# Fitting a nanobody to a four-helix bundle

The target, a four-helix bundle protein from Planctomycetota, presents a helical surface where aromatic and aliphatic side chains lie among acids and bases. A binder must cover the nonpolar patches while finding partners for any charges it takes away from water.

Target sequence: MPDMTWWETEEMAVYISKTEAALDDWTMSNSQMRLEQNAVNRTAKKINKILSQTTEPEKKVFLVHLAGRIEGLRQHLTERLKRDIPRQGVAPE

Starting nanobody, numbered sequentially along the chain: EVQLVESGGGLVQAGESLRLSCAASGSISRILLSGWYRQPPGKQREGVAAIDDGGFTMYAESVKGRFAISKANAKNTVYLQMNSLRPEDTAVYYCKVYDLKGIYWGQGTQVTVSS

This is the structural model for those sequences.
Amino acid sequence: MPDMTWWETEEMAVYISKTEAALDDWTMSNSQMRLEQNAVNRTAKKINKILSQTTEPEKKVFLVHLAGRIEGLRQHLTERLKRDIPRQGVAPE
Amino acid sequence: EVQLVESGGGLVQAGESLRLSCAASGSISRILLSGWYRQPPGKQREGVAAIDDGGFTMYAESVKGRFAISKANAKNTVYLQMNSLRPEDTAVYYCKVYDLKGIYWGQGTQVTVSS
């Protein structure tokens, strides 16, 4: 039987990394950040669901790692949207 | 454009080891995730190992404890150390790289494990 959680875990890892890069590079608008809050919440719920179904220690370690990263994203998005601060407080160039 | 070149495959006996390498070249932006996949004869391609940008790894249950993925960021190279090989590990092994700007696959390298 194929391991259906492998492809889901890969997809979540890529999503998290892309979103981290976009926030670090200030390439995400406020409207995009509001949309990403929903996607981050859905991803966090999916990680927690897979964690509750996983008994293998090493798979748990990777999933716990992703859970920490997604929570960091959630906090970063919330903080950026509260500040009413445009990109880095100055024009990018 | 990014090119992935796998190497290190071959024919070995059960219990032996092989080390696969995957070198990425070209216009690489930012590697988000690297992994190894395999396609056994007559079967669908399956995940084997993956490593994220922070160095955290995951493995298929069938290879856990026997295979180890690692990377050399300065060389844009990902490795798969395959120990205690079994005939059921026989497959074409593919490297996959998620770069910020695209998803890339290698051409594959044959690994054949005889008893």

All structures here are models, and every effect on binding is a prediction drawn from them. Each step is compared with the template, the best design so far.

Initially, the binder's CDR1 lies along the target helix running from Glu10 to Asp25. CDR2 reaches the target's Trp6, Phe62, His65 and Arg69, while CDR3 and framework Tyr37 converge on the target's Glu10.

## Phe56Leu

For Phe56Leu, the predicted outcome is a loss of affinity. Either side chain at this CDR2 position rests against the target's Phe62 and His65, but leucine offers no flat aromatic face, which may make it a poorer partner for those rings. The binder's Asp52 also loses its hydrogen bond to His65. Phenylalanine stays.

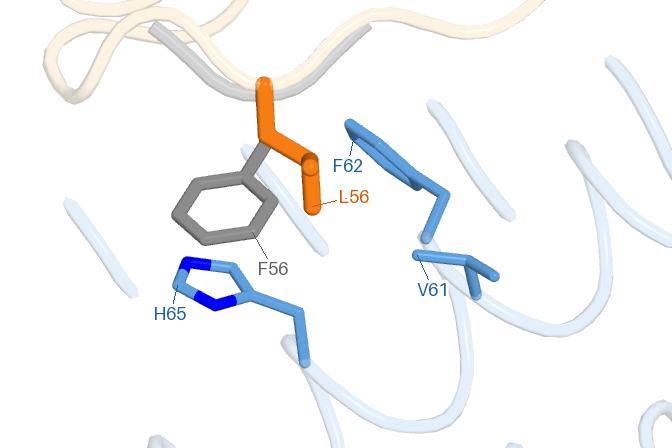
Phe56Leu beside target Val61, Phe62 and His65, with the old side chain gray, the new one orange and target residues blue. In every panel, a dashed line is a polar contact in that particular model; the description keeps to bonds found in a majority of the models.

## Tyr98Arg

Versus the template, Tyr98Arg is expected to bind about equally well. The CDR3 tyrosine lies against the target's Glu10 and Val14 and hydrogen-bonds to Glu10. Arginine keeps Val14 but forms a salt bridge with Glu11 instead, apparently an even trade. The template is unchanged.

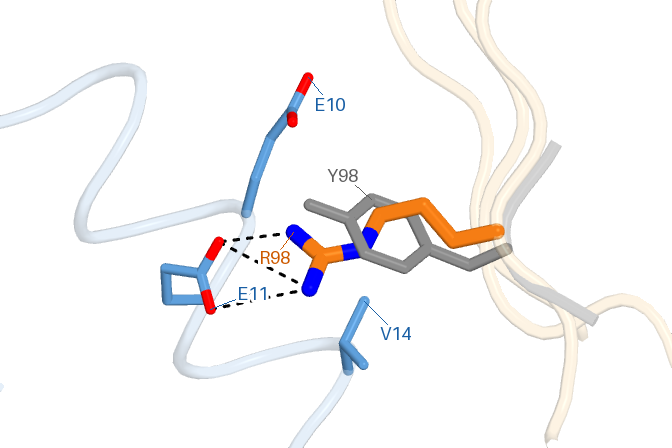
Tyr98Arg with target Glu10, Glu11 and Val14.

## Tyr59Lys

Modeling the Tyr59Lys variant gives near parity with the template. This CDR2 tyrosine only grazes the target's Trp6 and Glu58, whereas lysine makes a salt bridge with Glu58. An ion pair at the rim may gain little over hydration by water, and lysine is not adopted.

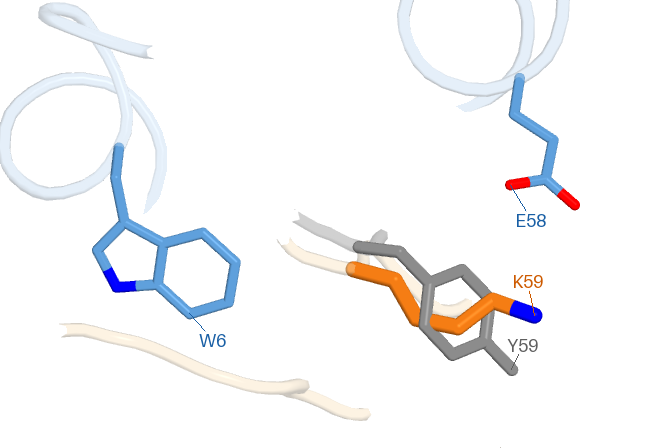
Tyr59Lys with target Trp6 and Glu58.

## Met58His

If you make Met58His, predicted binding stays roughly where it was. The CDR2 methionine spans the target's Trp6, Thr9, Glu10 and Phe62. Histidine retains only the aromatic neighbors, suggesting that its ring makes up for the shorter reach. Methionine remains.

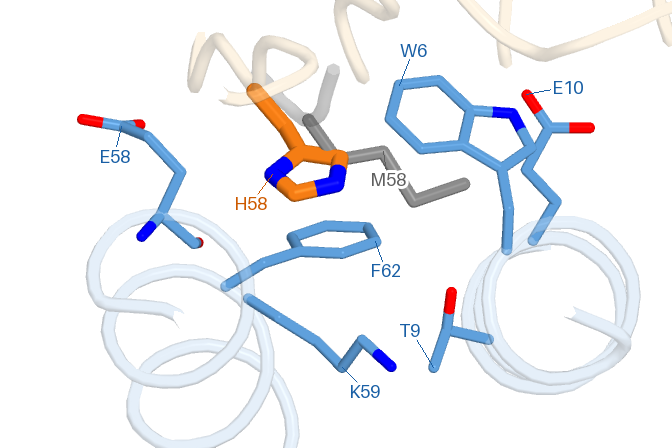
Met58His among target Trp6, Thr9, Glu10 and Phe62.

## Leu32Glu and Met58Ile

Together, Leu32Glu and Met58Ile badly hurt predicted binding, and the pair is discarded. No reliable bound arrangement emerges, so the new contacts are unknown. The substitutions put a charge where CDR1 leucine lay against the target's Ser17 and Lys18, and a branched side chain where methionine met Trp6 and Phe62. This step cannot separate their effects.

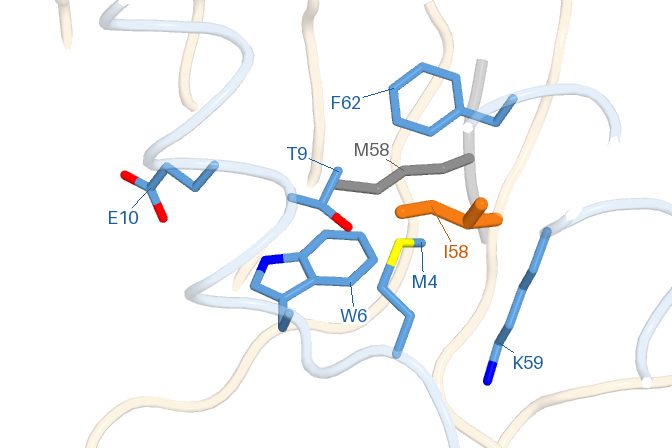
Met58Ile near target Trp6, Thr9, Glu10 and Phe62.

## Leu33Gly and Tyr59Glu

The computed result of Leu33Gly with Tyr59Glu is weaker binding. Glycine gives up the CDR1 leucine's contact with the target's Glu10 and Val14, while the new glutamate merely brushes Trp6. The binder's Asp53 also loses its salt bridge to the target's Arg69. Lost nonpolar cover is a plausible cause, though not an isolated one, and neither substitution is kept.

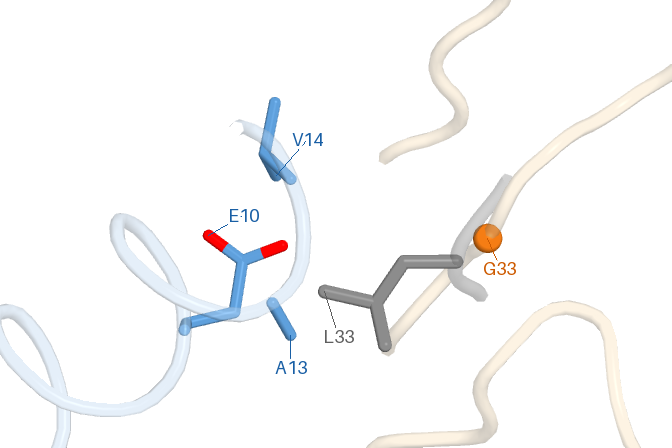
Leu33Gly with target Glu10, Ala13 and Val14.

## Asp52Thr and Thr57Ile

Against the template, Asp52Thr with Thr57Ile is predicted to bind worse. In CDR2, aspartate hydrogen-bonds to the target's His65 and pairs with Arg69, whereas threonine just skims Ala13. Position 57 hardly reaches the target's Phe62 with either side chain. The pair seems to surrender polar contacts for little in return, and is dropped.

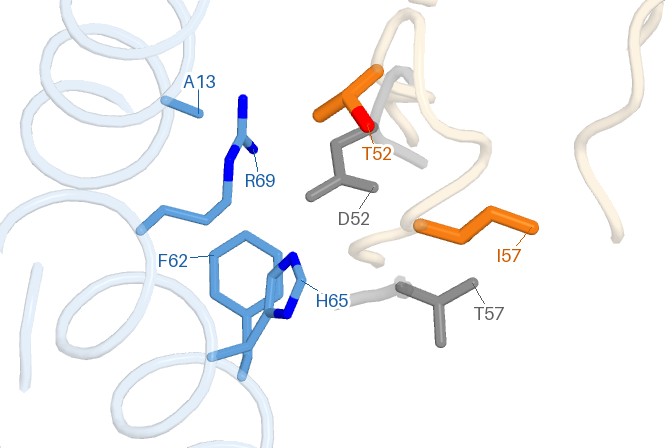
Asp52Thr and Thr57Ile with target Ala13, Phe62, His65 and Arg69.

## Leu33Asn and Phe56Leu

Combining Leu33Asn and Phe56Leu yields a predicted loss relative to the template, which stands. Asparagine keeps the target's Val14 and exchanges contact with Glu10 for a hydrogen bond to Ser17. The binder's Leu56 still meets the target's Phe62 and His65. Since Phe56Leu is unfavorable alone, asparagine's own effect is unclear.

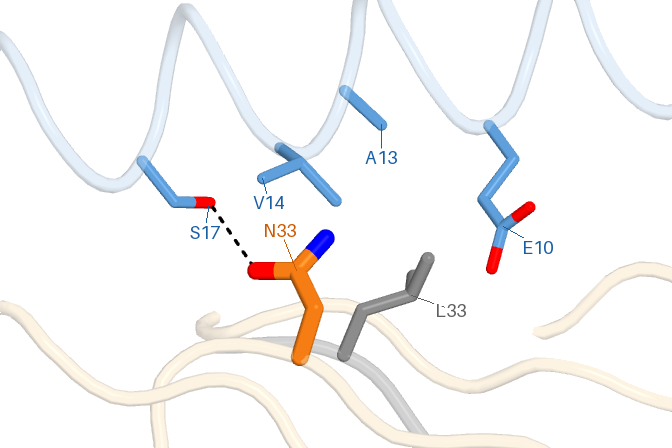
Leu33Asn with target Glu10, Val14 and Ser17.

## Leu32Trp and Thr57Leu

Introduce Leu32Trp with Thr57Leu, and expected affinity goes down. Tryptophan adds the target's Val14 to the Ser17 and Lys18 that leucine already covers, while the binder's position 57 stays marginal to the interface. The contacts do not explain the loss, and neither substitution is carried forward.

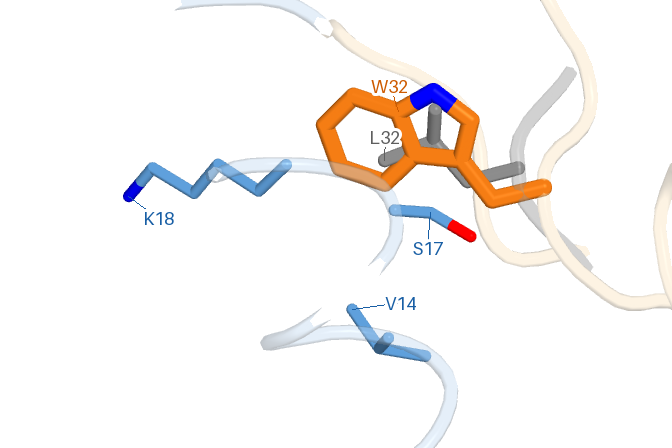
Leu32Trp with target Val14, Ser17 and Lys18.

## Met58Ile

On its own, Met58Ile hurts predicted binding and is rejected. Isoleucine keeps the target's Trp6 and Phe62 but exchanges Thr9 and Glu10 for Lys59. Histidine gives up the same neighbors without penalty, so branching close to the backbone may be the difficulty. The larger loss alongside Leu32Glu suggests that the glutamate does additional harm.

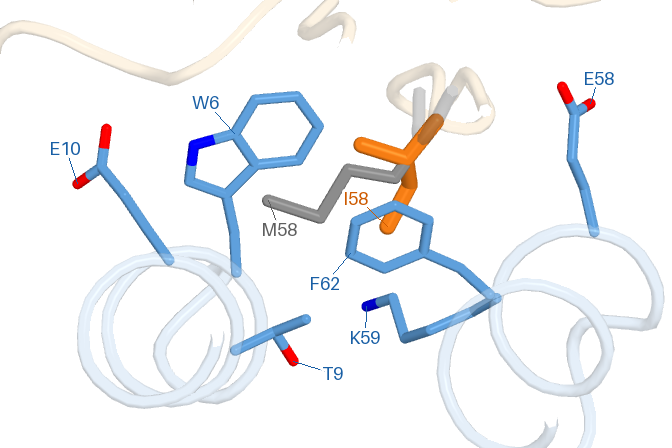
Met58Ile among target Trp6, Thr9, Glu10, Lys59 and Phe62.

## Asp53Glu and Met58Leu

For Asp53Glu with Met58Leu, the prediction is little change in affinity. Lengthening the CDR2 acid removes both its salt bridge to the target's Arg69 and its unfavorable approach to Glu20, effects that may cancel. Leucine, branched farther out than isoleucine, meets the target's Trp6, Thr9, Lys59 and Phe62. The starting design remains the template.

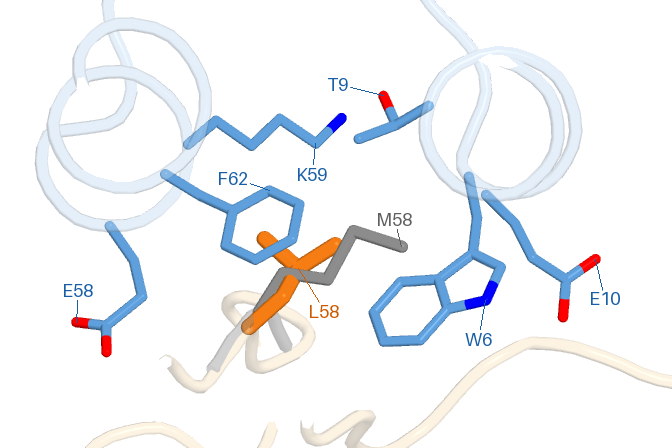
Met58Leu among target Trp6, Thr9, Lys59 and Phe62.

## Gly54Asp

Versus the template, Gly54Asp is predicted to bind better. The CDR2 glycine has no lasting contact with the target, but aspartate settles against His65 and Arg69 and forms a salt bridge with the latter. The gain probably comes from reaching this basic patch without giving up an existing side chain. This variant becomes the template.

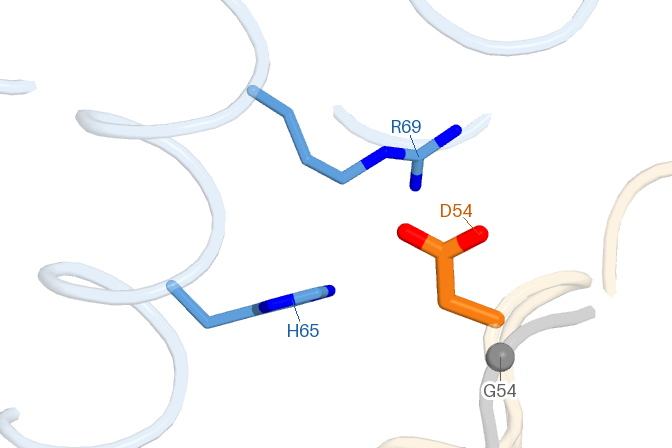
Gly54Asp with target His65 and Arg69.

## Met58Arg

Modeling Met58Arg shows a gain over the new template, and the substitution is kept. Like methionine, arginine lies against the target's Trp6 and Phe62, but it also hydrogen-bonds to Thr9 and the Trp6 backbone. A long, unbranched chain with a polar tip appears well suited to this mixed surface. In the binder's framework, Tyr37 gains a hydrogen bond to the target's Trp6, and Glu61 gains one to the backbone of the target's Glu58.

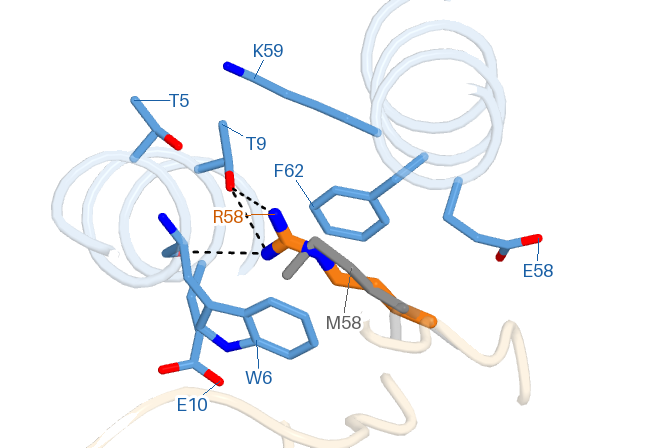
Met58Arg among target Trp6, Thr9 and Phe62.

## Asp52Leu and Ile103Lys

If you make Asp52Leu and Ile103Lys together, predicted binding goes up. Leucine abandons aspartate's bonds to the target's His65 and Arg69 and leans on Phe62. The binder's Asp54, already paired with Arg69, takes over the His65 hydrogen bond, which may make the old acid dispensable. In CDR3, lysine forms a salt bridge with the target's Glu11, where isoleucine had no persistent contact. Both join the template, although their separate contributions are unknown.

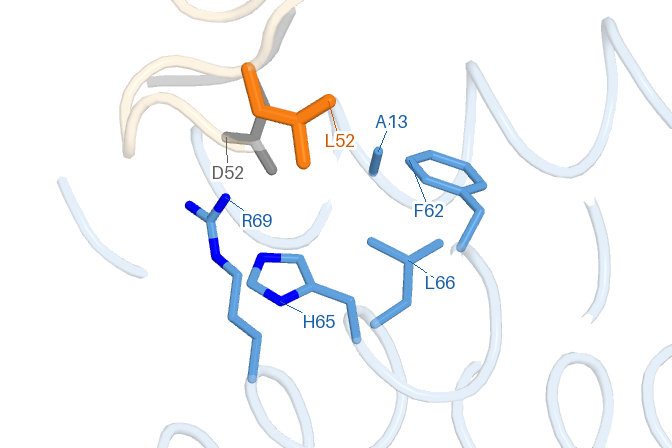
Asp52Leu with target Phe62, His65 and Arg69.

## Tyr59Asn

The Tyr59Asn change is essentially neutral for predicted binding. Asparagine, like tyrosine, makes only glancing contact with the target's Trp6 and Glu58. As with lysine earlier, the result suggests that this position contributes little. Tyrosine stays.

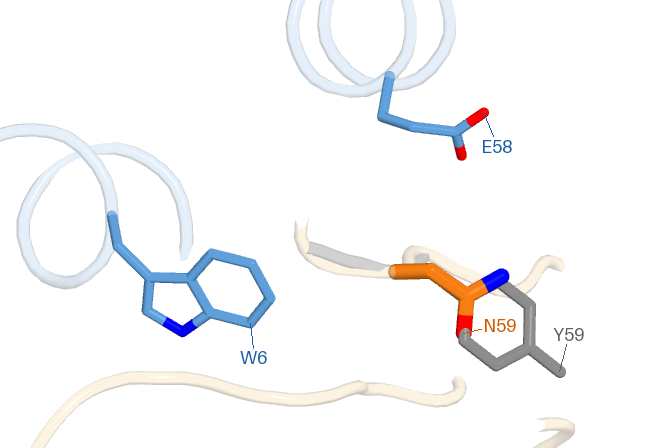
Tyr59Asn with target Trp6 and Glu58.

## Leu32Phe

For Leu32Phe, computed affinity is about the same. Phenylalanine preserves leucine's contacts with the target's Ser17 and Lys18 and extends to Ala21. The extra coverage brings no evident benefit, so leucine appears sufficient and is retained.

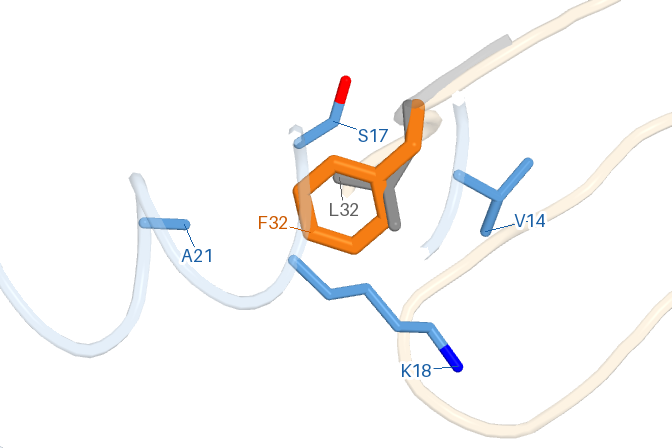
Leu32Phe with target Ser17, Lys18 and Ala21.

## Tyr98Pro

Compared with the template, Tyr98Pro is expected to bind about as well. Tyrosine now hydrogen-bonds to the target's Glu10 and Glu11, while proline keeps only the contact with Val14. The binder's Lys96 gains packing against Glu10, but the contacts do not fully explain this tolerance. Tyrosine, proline and arginine do all touch Val14. The template is unchanged.

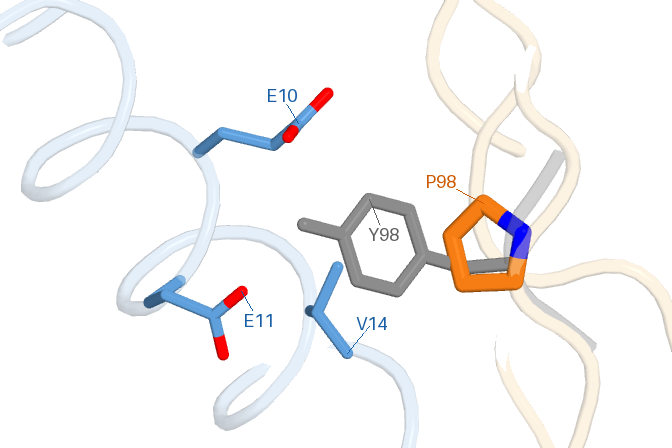
Tyr98Pro with target Glu10, Glu11 and Val14.

## Asp54Ser and Arg58Tyr

Modeling Asp54Ser with Arg58Tyr gives a large loss relative to the template. Serine keeps the hydrogen bond to the target's His65 but loses the salt bridge to Arg69. Tyrosine lies against the target's Trp6, Glu58 and Phe62 without arginine's hydrogen bonds, and the binder's Glu61 loses contacts too. Removing both polar anchors probably explains the drop, in unknown shares. Neither substitution is kept.

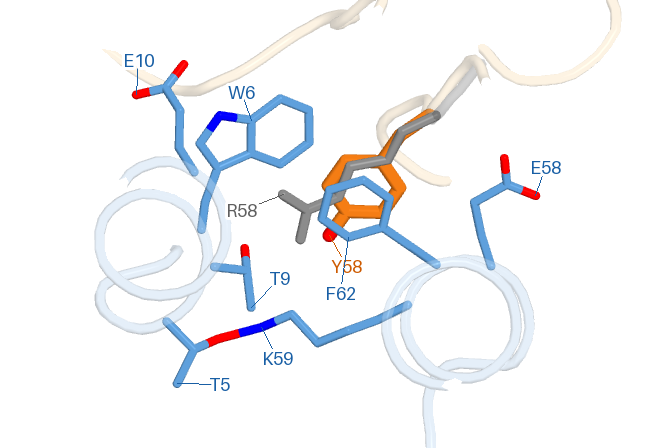
Arg58Tyr among target Trp6, Thr9, Glu58 and Phe62.

## Leu33Tyr and Leu100Pro

With Leu33Tyr and Leu100Pro in place, predicted binding holds about level. Tyrosine adds the target's Ala13 to Glu10 and Val14, and the CDR3 proline preserves a backbone hydrogen bond to the target's Lys18. The binder's Lys103 loses its salt bridge to Glu11, perhaps offsetting the wider coverage. The pair is not adopted.

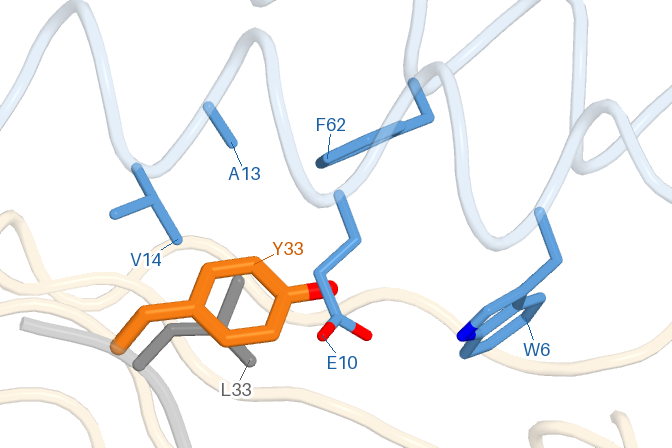
Leu33Tyr with target Glu10, Ala13 and Val14.

## The resulting design

The best design carries Asp52Leu, Gly54Asp, Met58Arg and Ile103Lys. It is predicted to bind far better than the starting nanobody, and its interface is modeled with confidence.

Final sequence: EVQLVESGGGLVQAGESLRLSCAASGSISRILLSGWYRQPPGKQREGVAAILDDGFTRYAESVKGRFAISKANAKNTVYLQMNSLRPEDTAVYYCKVYDLKGKYWGQGTQVTVSS

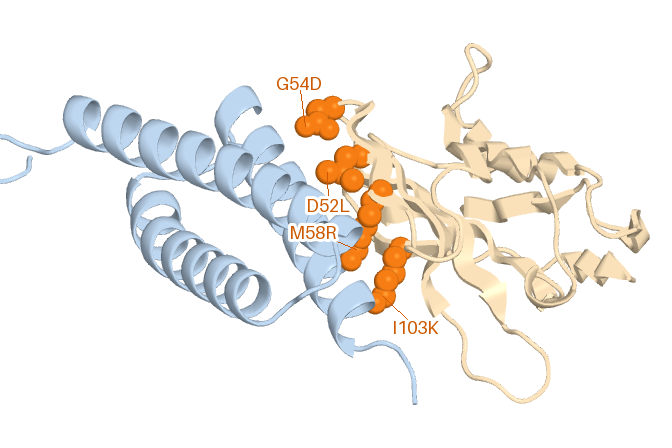
The final complex, with the target pale blue, the binder pale orange and side chains that differ from the start shown as orange spheres.

## What this target wants

The predictions favor a CDR2 that covers the target's aromatic residues and bonds to the polar groups beside them. The clearest preferences are aspartate at binder position 54, facing the target's His65 and Arg69; arginine at 58, lying along Trp6 and Phe62 with its tip hydrogen-bonded; and phenylalanine rather than leucine at 56. With that aspartate present, leucine at 52 and lysine at 103 are favored as a pair.

In CDR1, nonpolar side chains at 32 and 33 suit the helix around the target's Val14, and extra bulk shows no predicted advantage. The binder's Tyr37 and Lys96 engage the target's Glu10, though neither is varied here. Binder positions 59 and 98 appear tolerant.

The models argue against isoleucine at 58 and against removing the polar anchors at 54 and 58 together. Glutamate or tryptophan at 32, glycine at 33 and threonine at 52 also call for caution, although each appears only alongside another substitution.